# Antibody Fv variants against an *Azospirillum* DUF6455 domain-containing protein

Target, the DUF6455 domain-containing protein: MEARVDQIEQRALNMPRMMRRLGVDSEAAYGCGLGLMIARAARRCSQCRTVETCTAWLGRPAADTAHRDFCPNAELFERLAG

Starting Fv, numbered sequentially along each chain: VH: QVQLQESGPGLVKPSETLSLTCTVSGGSISSIPYHWGWIRQPPGKGLEWIGSILAYVFTNYNPSLKSRVTISVDTSKNQFSLKMNSMTAADTAVYYCARAIFEDDDDSGDSFGFYFDYWGQGTLVTVSS VL: QSALTQPPSVSGAPGQRVAISCTGSSANISDSNYVHWYQQLPRTAPKLLIYGKDNRPSGVPDRFSGSQSGTSASLVITGLQPEDEADYFCQSLDKNSFRAVFGTGTKVTVL

The two are predicted to dock like this:
Amino acid sequence: MEARVDQIEQRALNMPRMMRRLGVDSEAAYGCGLGLMIARAARRCSQCRTVETCTAWLGRPAADTAHRDFCPNAELFERLAG
Amino acid sequence: QVQLQESGPGLVKPSETLSLTCTVSGGSISSIPYHWGWIRQPPGKGLEWIGSILAYVFTNYNPSLKSRVTISVDTSKNQFSLKMNSMTAADTAVYYCARAIFEDDDDSGDSFGFYFDYWGQGTLVTVSS
Amino acid sequence: QSALTQPPSVSGAPGQRVAISCTGSSANISDSNYVHWYQQLPRTAPKLLIYGKDNRPSGVPDRFSGSQSGTSASLVITGLQPEDEADYFCQSLDKNSFRAVFGTGTKVTVL
């Protein structure tokens, strides 16, 4: 019960952190008419089975490309960062 | 069961700022993929979307109102808010908060919808000159 | 940006069929961009009636149905009843700007 609630909140925090780490400017994306893609990305994150892996990766100070192995939005965010 | 409740003043003077709050119960305002929106309805008229927010990610506004509208969240209180500057008589309306759902076709990913499944009861805001 | 277009009013006797049209630009309505419908009873908040062009939420009678083709959508009420007297709004998403766009509204009168 508590773990499920924590996972819901953690999903919400992980998405903007992932976007920021990968260099996605969310305001610029919405301003360029890419809001549909961000909404689809949020839906993918809501169903993601790798929340704990994502949380751990974001908690590390050094960036790498391991996100490509677990994040359903890796390709999308890299394209949006561009 | 998610419930939404608007609160704020029912009377605003011309040129002043409207401040409304929507309190959400039965669900978390930060639960993706849900968006949270404000919609208004002048008496006897239709529905106008003001804007919506996806918590932590982005806020989007009706272009005709964008210069004077701010939508924000307070996740510690499970609330989201509307501020609208420079109110005029044309802004007299019932203001609704609502939850929005974005869905797409998992098979093709081409089809989509964005709709409001839970609404507050609405609060009448009168701008009195 | 423009509102979706609906007739201002439709009417029918109890038991009859009425239909409400909703039309928009290709950015607002297409075979991949679904229309939703809301019922607003007098002095109440709108209530979701049809979503994703043709799905009924739990509690909505099967005499309400939706369909959509091209840049047009339709809400049909069969077996019209006095409690169906309400305002009906269609709504879609402007895909280019991610804005919710409501229709102009249709008043249904039961004669």
């Amino acid at each position: 019960m508590e773990a499920r609630v924590d996972q819901i909140e953690q999903r919400a925090l992980n998405m903007p952190r992932m976007m920021r780490r990968l260099g996605v400017d969310s305001e610029a994306a919405y301003g360029c008419g890419l809001g549909l893609m961000i909404a689809r990305a949020a839906r993918r994150c809501s169903q993601c089975r790798t929340v704990e892996t994502c949380t751990a990766w974001l908690g590390r100070p050094a960036a790498d490309t391991a996100h490509r192995d677990f994040c359903p939005n890796a390709e999308l965010f890299e394209r949006l960062a561009g | 069961q998610v419930q939404l409740q608007e609160s704020g003043p029912g009377l605003v003077k011309p040129s002043e700022t409207l401040s409304l709050t929507c309190t959400v119960s039965g669900g978390s305002i930060s639960s993706i993929p849900y968006h949270w929106g404000w919609i208004r309805q002048p008496p006897g008229k239709g529905l106008e979307w003001i804007g919506s927010i996806l918590a932590y990610v982005f806020t989007n506004y009706n272009p005709s109102l964008k210069s004077r509208v701010t939508i924000s969240v307070d996740t510690s209180k499970n609330q989201f808010s509307l501020k609208m500057n420079s109110m005029t008589a044309a802004d007299t309306a019932v203001y609704y908060c609502a939850r929005a759902i974005f869905e797409d076709d998992d098979d093709s990913g081409d089809s989509f919808g964005f709709y409001f499944d839970y609404w507050g009861q609405g609060t009448l805001v009168t701008v009195s000159s | 940006q423009s509102a979706l277009t609906q007739p201002p009013s439709v009417s029918g006797a109890p038991g009859q069929r009425v239909a409400i049209s909703c039309t928009g630009s290709s950015a607002n309505i297409s075979d991949s961009n679904y229309v939703h419908w809301y019922q607003q009873l007098p002095r109440t908040a709108p209530k979701l009636l049809i979503y994703g062009k043709d799905n009924r939420p739990s509690g909505v009678p099967d005499r309400f149905s939706g369909s959509q083709s091209g840049t047009s959508a339709s809400l049909v009420i069969t077996g019209l009843q006095p409690e169906d007297e309400a305002d009906y709004f269609c709504q879609s998403l402007d895909k280019n700007s991610f804005r919710a766009v409501f229709g102009t509204g249709t008043k249904v009168t039961v004669l």

Nothing was assayed, so all structures and effects on binding are model predictions.

## CDR-H3 and neighboring loops

Heavy-chain E103Q left predicted binding unchanged. Both glutamate and glutamine only grazed target R43, so the charge at this CDR-H3 position appeared to contribute little. The starting design remained the template, the running best on which each variant was built.

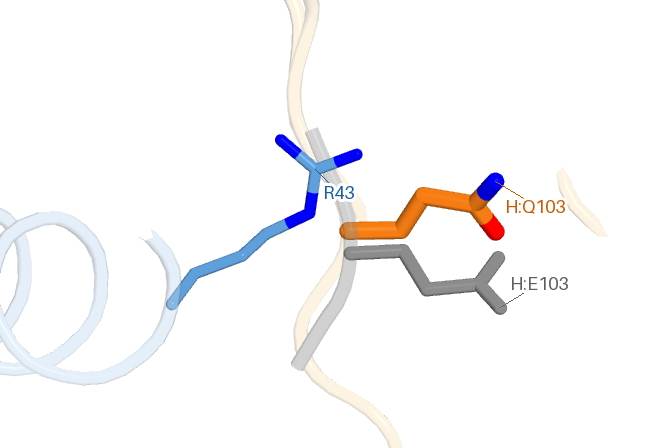
Heavy-chain E103Q beside target R43, with the old side chain gray, the new one orange and the target blue. Here and below, any dashes link polar atoms that lie close in one sampled model; only those that persist from model to model count as bonds in the text.

Predicted binding was also unchanged with heavy-chain S31Y and F102Y. In CDR-H1, Y31 lay against target I8, which serine had only brushed. Y102 kept the phenylalanine's contacts with target L36, A39 and R40 and added R43, while heavy-chain P33 lost R43. The added bulk brought no net gain, and neither edit was kept.

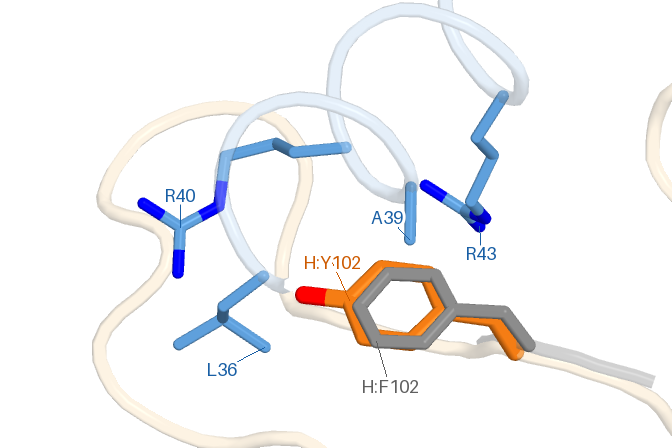
Heavy-chain F102Y with target L36, A39, R40 and R43.

Heavy-chain L54R and F58R, both in CDR-H2, were strongly disfavored by the calculation. F58 had rested against target E27 and Y30, and L54 had lain at the edge of Y30 and A42. The variant could not be placed reliably, so its contacts were unknown. Charged side chains may have suited this largely nonpolar patch poorly, despite the nearby E27.

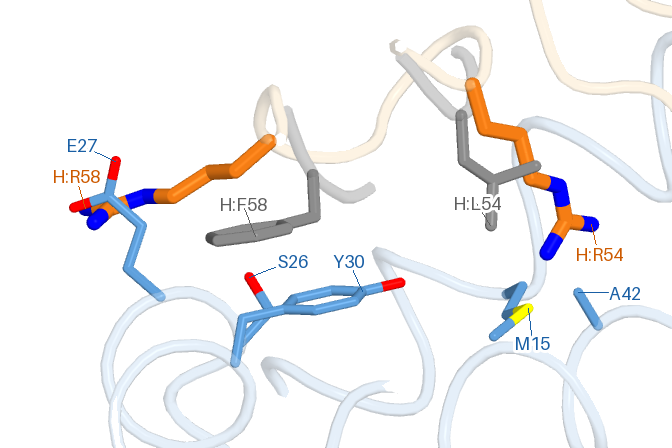
Heavy-chain L54R and F58R laid onto the template's pose, with target M15, S26, E27, Y30 and A42.

With heavy-chain F102L alone, predicted binding was unchanged and the template stood. Leucine covered target L36, A39 and R40 as phenylalanine had, suggesting that nonpolar bulk served here without an aromatic ring.

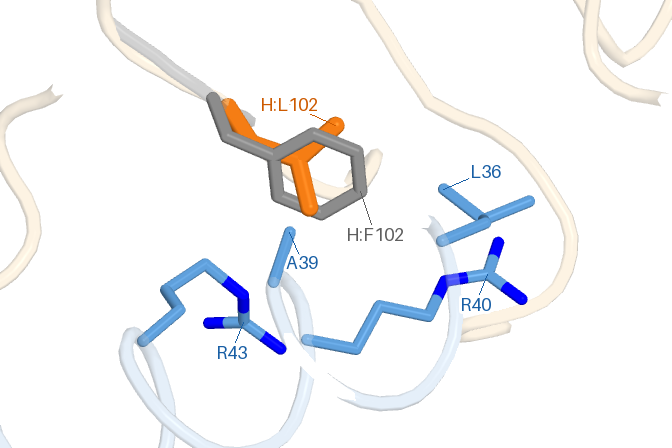
Heavy-chain F102L with target L36, A39, R40 and R43.

The combination of heavy-chain D104P, D106E and D110S was predicted to diminish binding. D104 had formed salt bridges with target R40 and R43, and D106 with R43. P104 merely leaned against R43, and E106 made no lasting contact. A new backbone hydrogen bond between S110 and target R40 apparently did not offset the lost charge pairing.

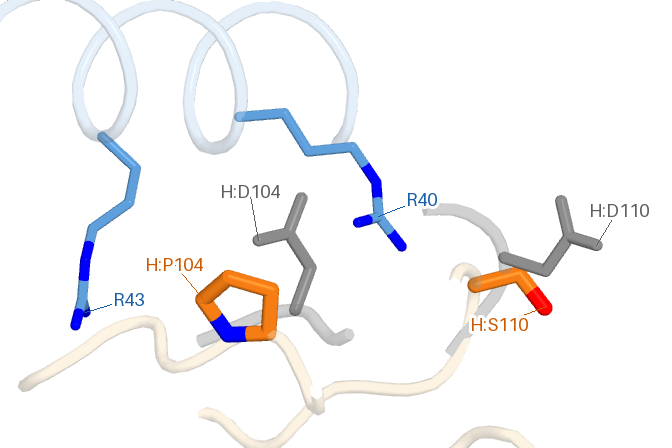
Heavy-chain D104P and D110S with target R40 and R43.

## CDR-H1 and its surroundings

Heavy-chain S30F left predicted binding unchanged and was not retained. The serine's hydrogen bond to target E9 gave way to ring contacts with E9 and A12, and heavy-chain Y56 also lost its hydrogen bond to E9. Polar and nonpolar interactions seemed to trade about evenly.

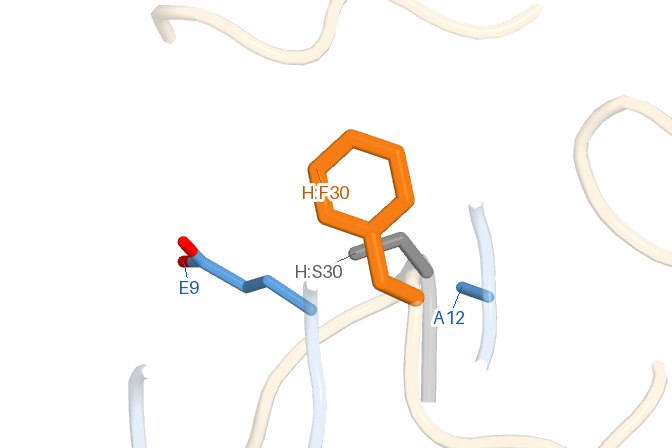
Heavy-chain S30F with target E9 and A12.

Predicted binding was reduced by heavy-chain P33R, D104L and F112T. P33 had sat against target R43 and S46, whereas R33 brought a positive charge close to target R4. L104 touched target R40 and R43 but could not form salt bridges, and heavy-chain D106 lost its bridge too. T112 gave up the phenylalanine's contact with target L36. Any of these changes could have contributed.

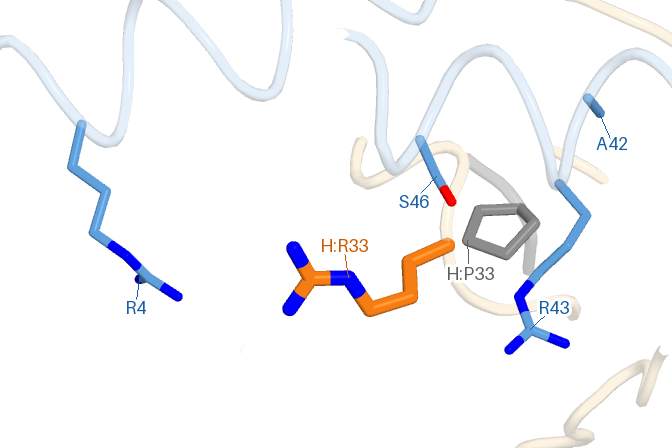
Heavy-chain P33R with target R4, A42, R43 and S46.

Heavy-chain S30L and I32L were favored by the calculation, and this variant became the template. L30 exchanged the hydrogen bond to target E9 for packing against E9 and A12. L32 kept target R11, A12 and S46 but reached M15 in place of C45, while heavy-chain L54 settled against target A42. Better nonpolar fit against the helices was a plausible cause. Phenylalanine at heavy-chain position 30 had made similar contacts without benefit, and neither leucine was tested alone.

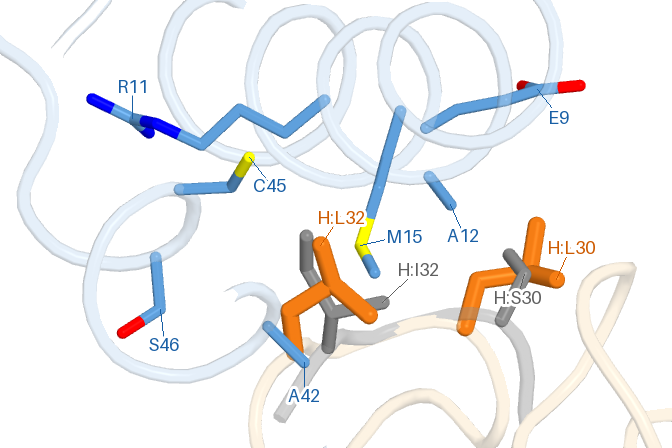
Heavy-chain S30L and I32L with target E9, R11, A12, M15, A42, C45 and S46.

A variant carrying heavy-chain L32F and F58Y with light-chain F98N was predicted to diminish binding. F32 added target A42 and C45, while heavy-chain L54 lost A42. Y58 met target Y30 and I38, where the template's F58 had only skimmed S26. In CDR-L3, F98 had covered target G35, L36 and A39, but asparagine retained only G35. Losing that hydrophobic cover may have outweighed the heavy-chain gains.

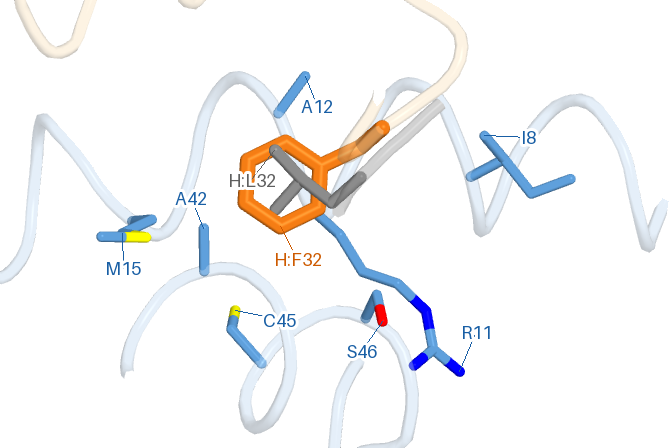
Heavy-chain L32F with target I8, R11, A12, M15, A42, C45 and S46.

## CDR-H2 and the flanking loops

Heavy-chain Y56L and G109I left predicted binding unchanged, and the template was retained. Leucine took over the tyrosine's contact with target L13. The hydrogen bond from heavy-chain position 109 to target R40 survived, consistent with its dependence on the backbone.

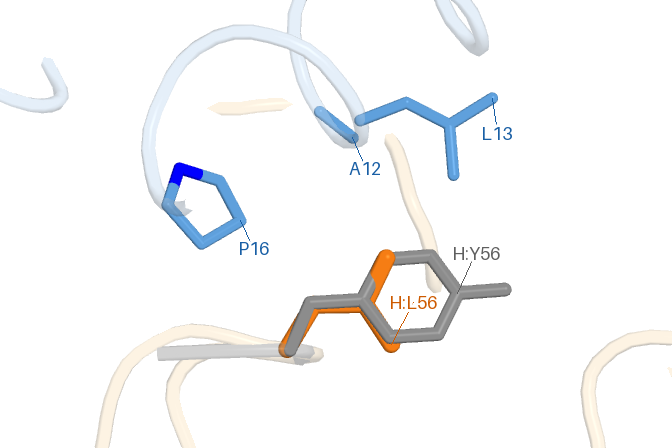
Heavy-chain Y56L with target A12, L13 and P16.

Predicted binding was sharply reduced with heavy-chain P33L and L54N. L33 touched target R43 and S46 as proline had, but N54 lost the leucine's contact with target A42. A polar amide may have fitted that nonpolar spot badly, although removing proline could also have loosened CDR-H1.

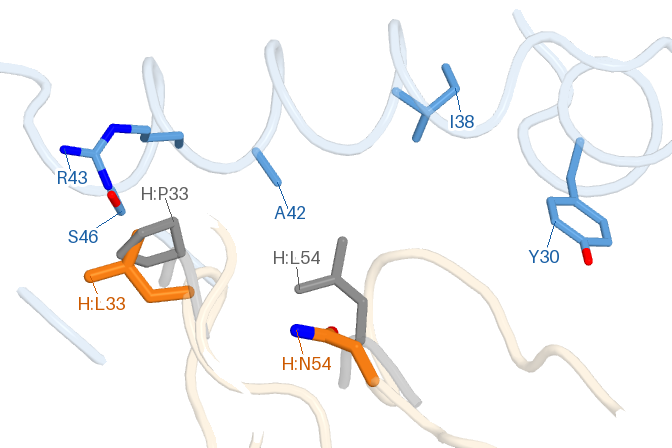
Heavy-chain P33L and L54N with target Y30, I38, A42, R43 and S46.

The calculation strongly disfavored heavy-chain L54Y with F102Y. Y54 kept target A42, reached I38 and hydrogen-bonded to Y30, while Y102 added a hydrogen bond to target R40. However, heavy-chain V57 lost both its packing against target M15 and its backbone hydrogen bond to S26. Because F102Y had been tolerated in an earlier pair, the likelier cause was the larger Y54 displacing CDR-H2.

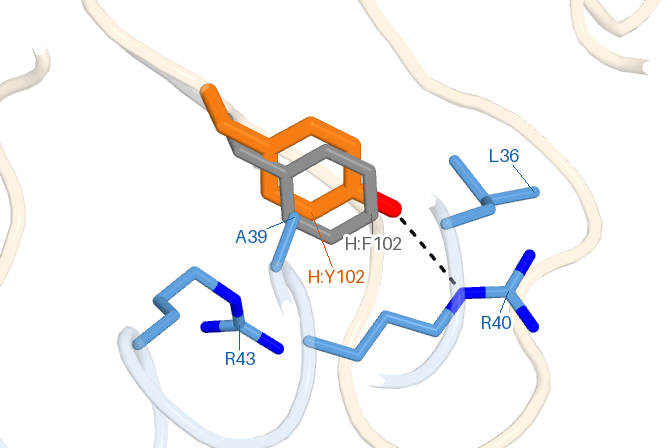
Heavy-chain F102Y with target L36, A39, R40 and R43.

Heavy-chain S31D, P33D and N60S were predicted to boost binding, and all were carried into the template. D31 sat more closely against target I8 than serine had. D33 replaced the proline's packing against target R43 and S46 with a hydrogen bond to S46, and neither residue at heavy-chain position 60 made a stable contact. Backbone hydrogen bonds from heavy-chain V57 and G109 were lost. Added negative charge near the target's arginines may have helped, but no edit was isolated.

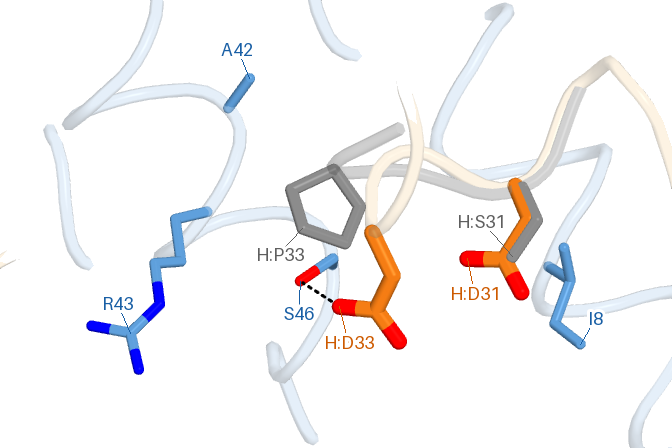
Heavy-chain S31D and P33D with target I8, A42, R43 and S46.

With heavy-chain L54F and D104T, predicted binding was reduced. F54 pressed against target I38 and A42, where leucine had only brushed A42, and heavy-chain V57 again lost target M15. T104 gave up the salt bridge to target R40. Crowding, lost charge pairing or both could have been responsible.

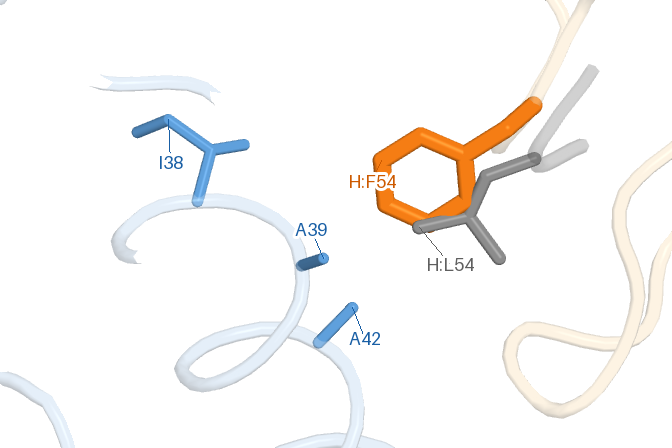
Heavy-chain L54F with target I38, A39 and A42.

## CDR-L3 and the heavy-chain contacts

Light-chain S97T left predicted binding unchanged and was not adopted. Neither side chain held a contact with the target, although heavy-chain G109 regained its backbone hydrogen bond to target R40.

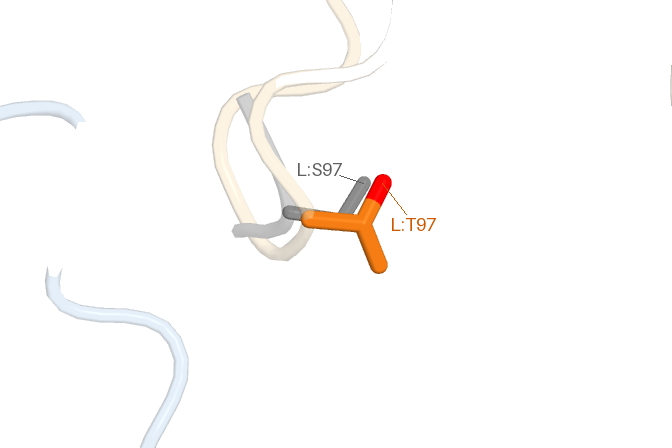
Light-chain S97T, with no target residue near enough to be drawn.

Predicted binding was improved by heavy-chain Y56G, which entered the template. The tyrosine's contact with target L13 disappeared, and glycine only skirted P16 and S26. Elsewhere in the heavy chain, S28 met target E9, D33 formed a salt bridge with target R43, and V57 recovered its backbone hydrogen bond to target S26. Since leucine here had given no gain in an earlier pair, glycine's small size or backbone freedom may have let the loops seat better.

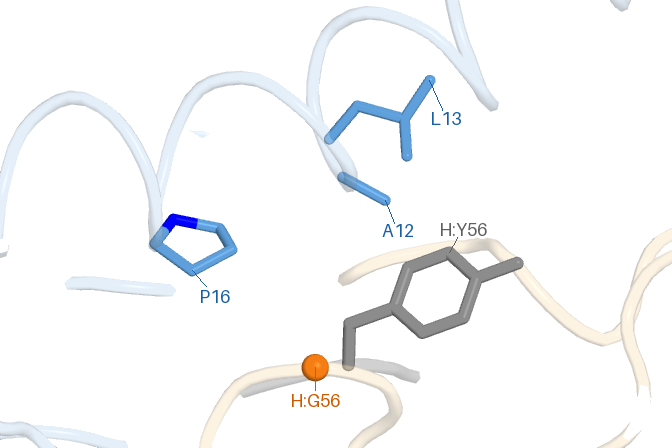
Heavy-chain Y56G with target A12, L13 and P16.

Heavy-chain S28A and L54A, together with light-chain F98L, were predicted to diminish binding greatly. A28 still touched target E9 but lacked the serine's hydrogen bond. A54 contacted target Y30 instead of grazing A42, and light-chain L98 exchanged target L36 for Y30. Heavy-chain V57 lost target M15 and S26, and T59 lost its backbone hydrogen bond to target E27. These losses suggested a shifted CDR-H2, though no single edit could be blamed.

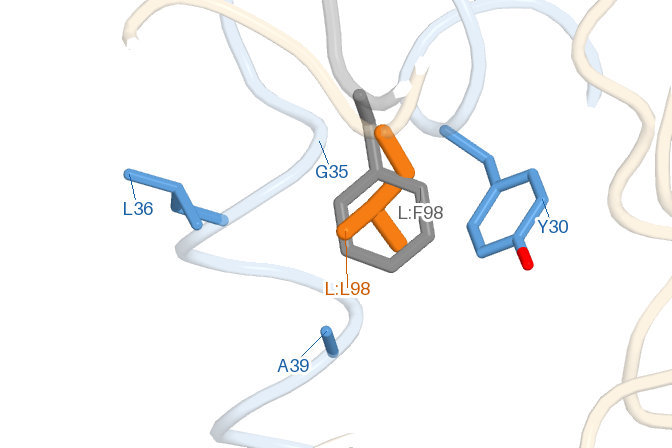
Light-chain F98L with target Y30, G35, L36 and A39.

Heavy-chain L30I with light-chain S97Y was disfavored by the calculation. I30 kept target E9 and A12 but no longer reached L13, and heavy-chain S28 came away from E9. Light-chain Y97 lost the backbone hydrogen bond that S97 made to target Y30 in this template. Earlier branching in isoleucine or the bulk of tyrosine may have disturbed the fit.

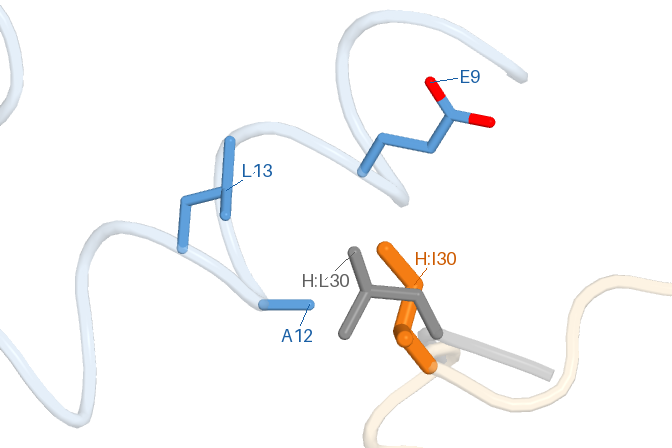
Heavy-chain L30I with target E9, A12 and L13.

## The resulting complex

The best design carried heavy-chain S30L, S31D, I32L, P33D, Y56G and N60S. Its predicted binding was greatly improved over the start, and its interface was modelled with confidence.

Final Fv: VH: QVQLQESGPGLVKPSETLSLTCTVSGGSILDLDYHWGWIRQPPGKGLEWIGSILAGVFTSYNPSLKSRVTISVDTSKNQFSLKMNSMTAADTAVYYCARAIFEDDDDSGDSFGFYFDYWGQGTLVTVSS VL: QSALTQPPSVSGAPGQRVAISCTGSSANISDSNYVHWYQQLPRTAPKLLIYGKDNRPSGVPDRFSGSQSGTSASLVITGLQPEDEADYFCQSLDKNSFRAVFGTGTKVTVL

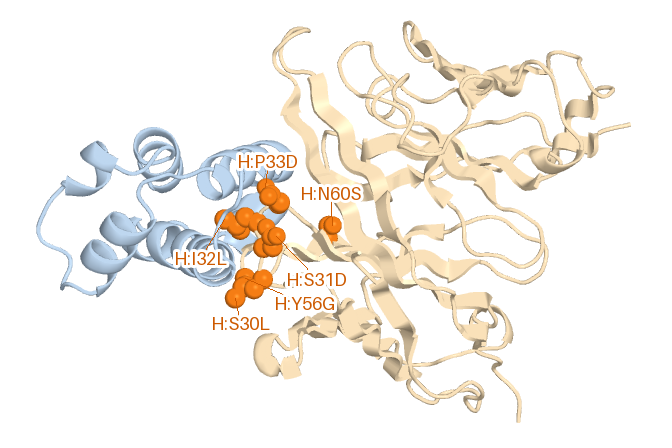
The final complex, with the target pale blue, the binder pale orange and side chains that differ from the start as orange spheres.

## What the target wants from a binder

The predictions favored nonpolar cover on the target helices. Leucines at heavy-chain positions 30 and 32 lay along target E9, A12, L13 and M15, with heavy-chain S28 hydrogen-bonding to E9. Heavy-chain F102 and F112 and light-chain F98 covered the patch around target L36. Heavy-chain position 102 tolerated leucine or tyrosine, whereas both variants replacing light-chain F98 were disfavored.

Acidic residues were favored opposite the arginines, with heavy-chain D33 pairing with target R43 and heavy-chain D104 with target R40. In CDR-H2, the predictions favored glycine at position 56, alongside V57 against target M15, F58 against target Y30 and I38, and backbone hydrogen bonds to target S26 and E27.

The changes to avoid were replacement of heavy-chain L54, whether by larger, smaller or polar residues, loss of heavy-chain D104, and positive charge at heavy-chain position 33. Each appeared only in combination with other edits, so these cautions remained inferences. Extra contacts alone did not ensure better predicted binding.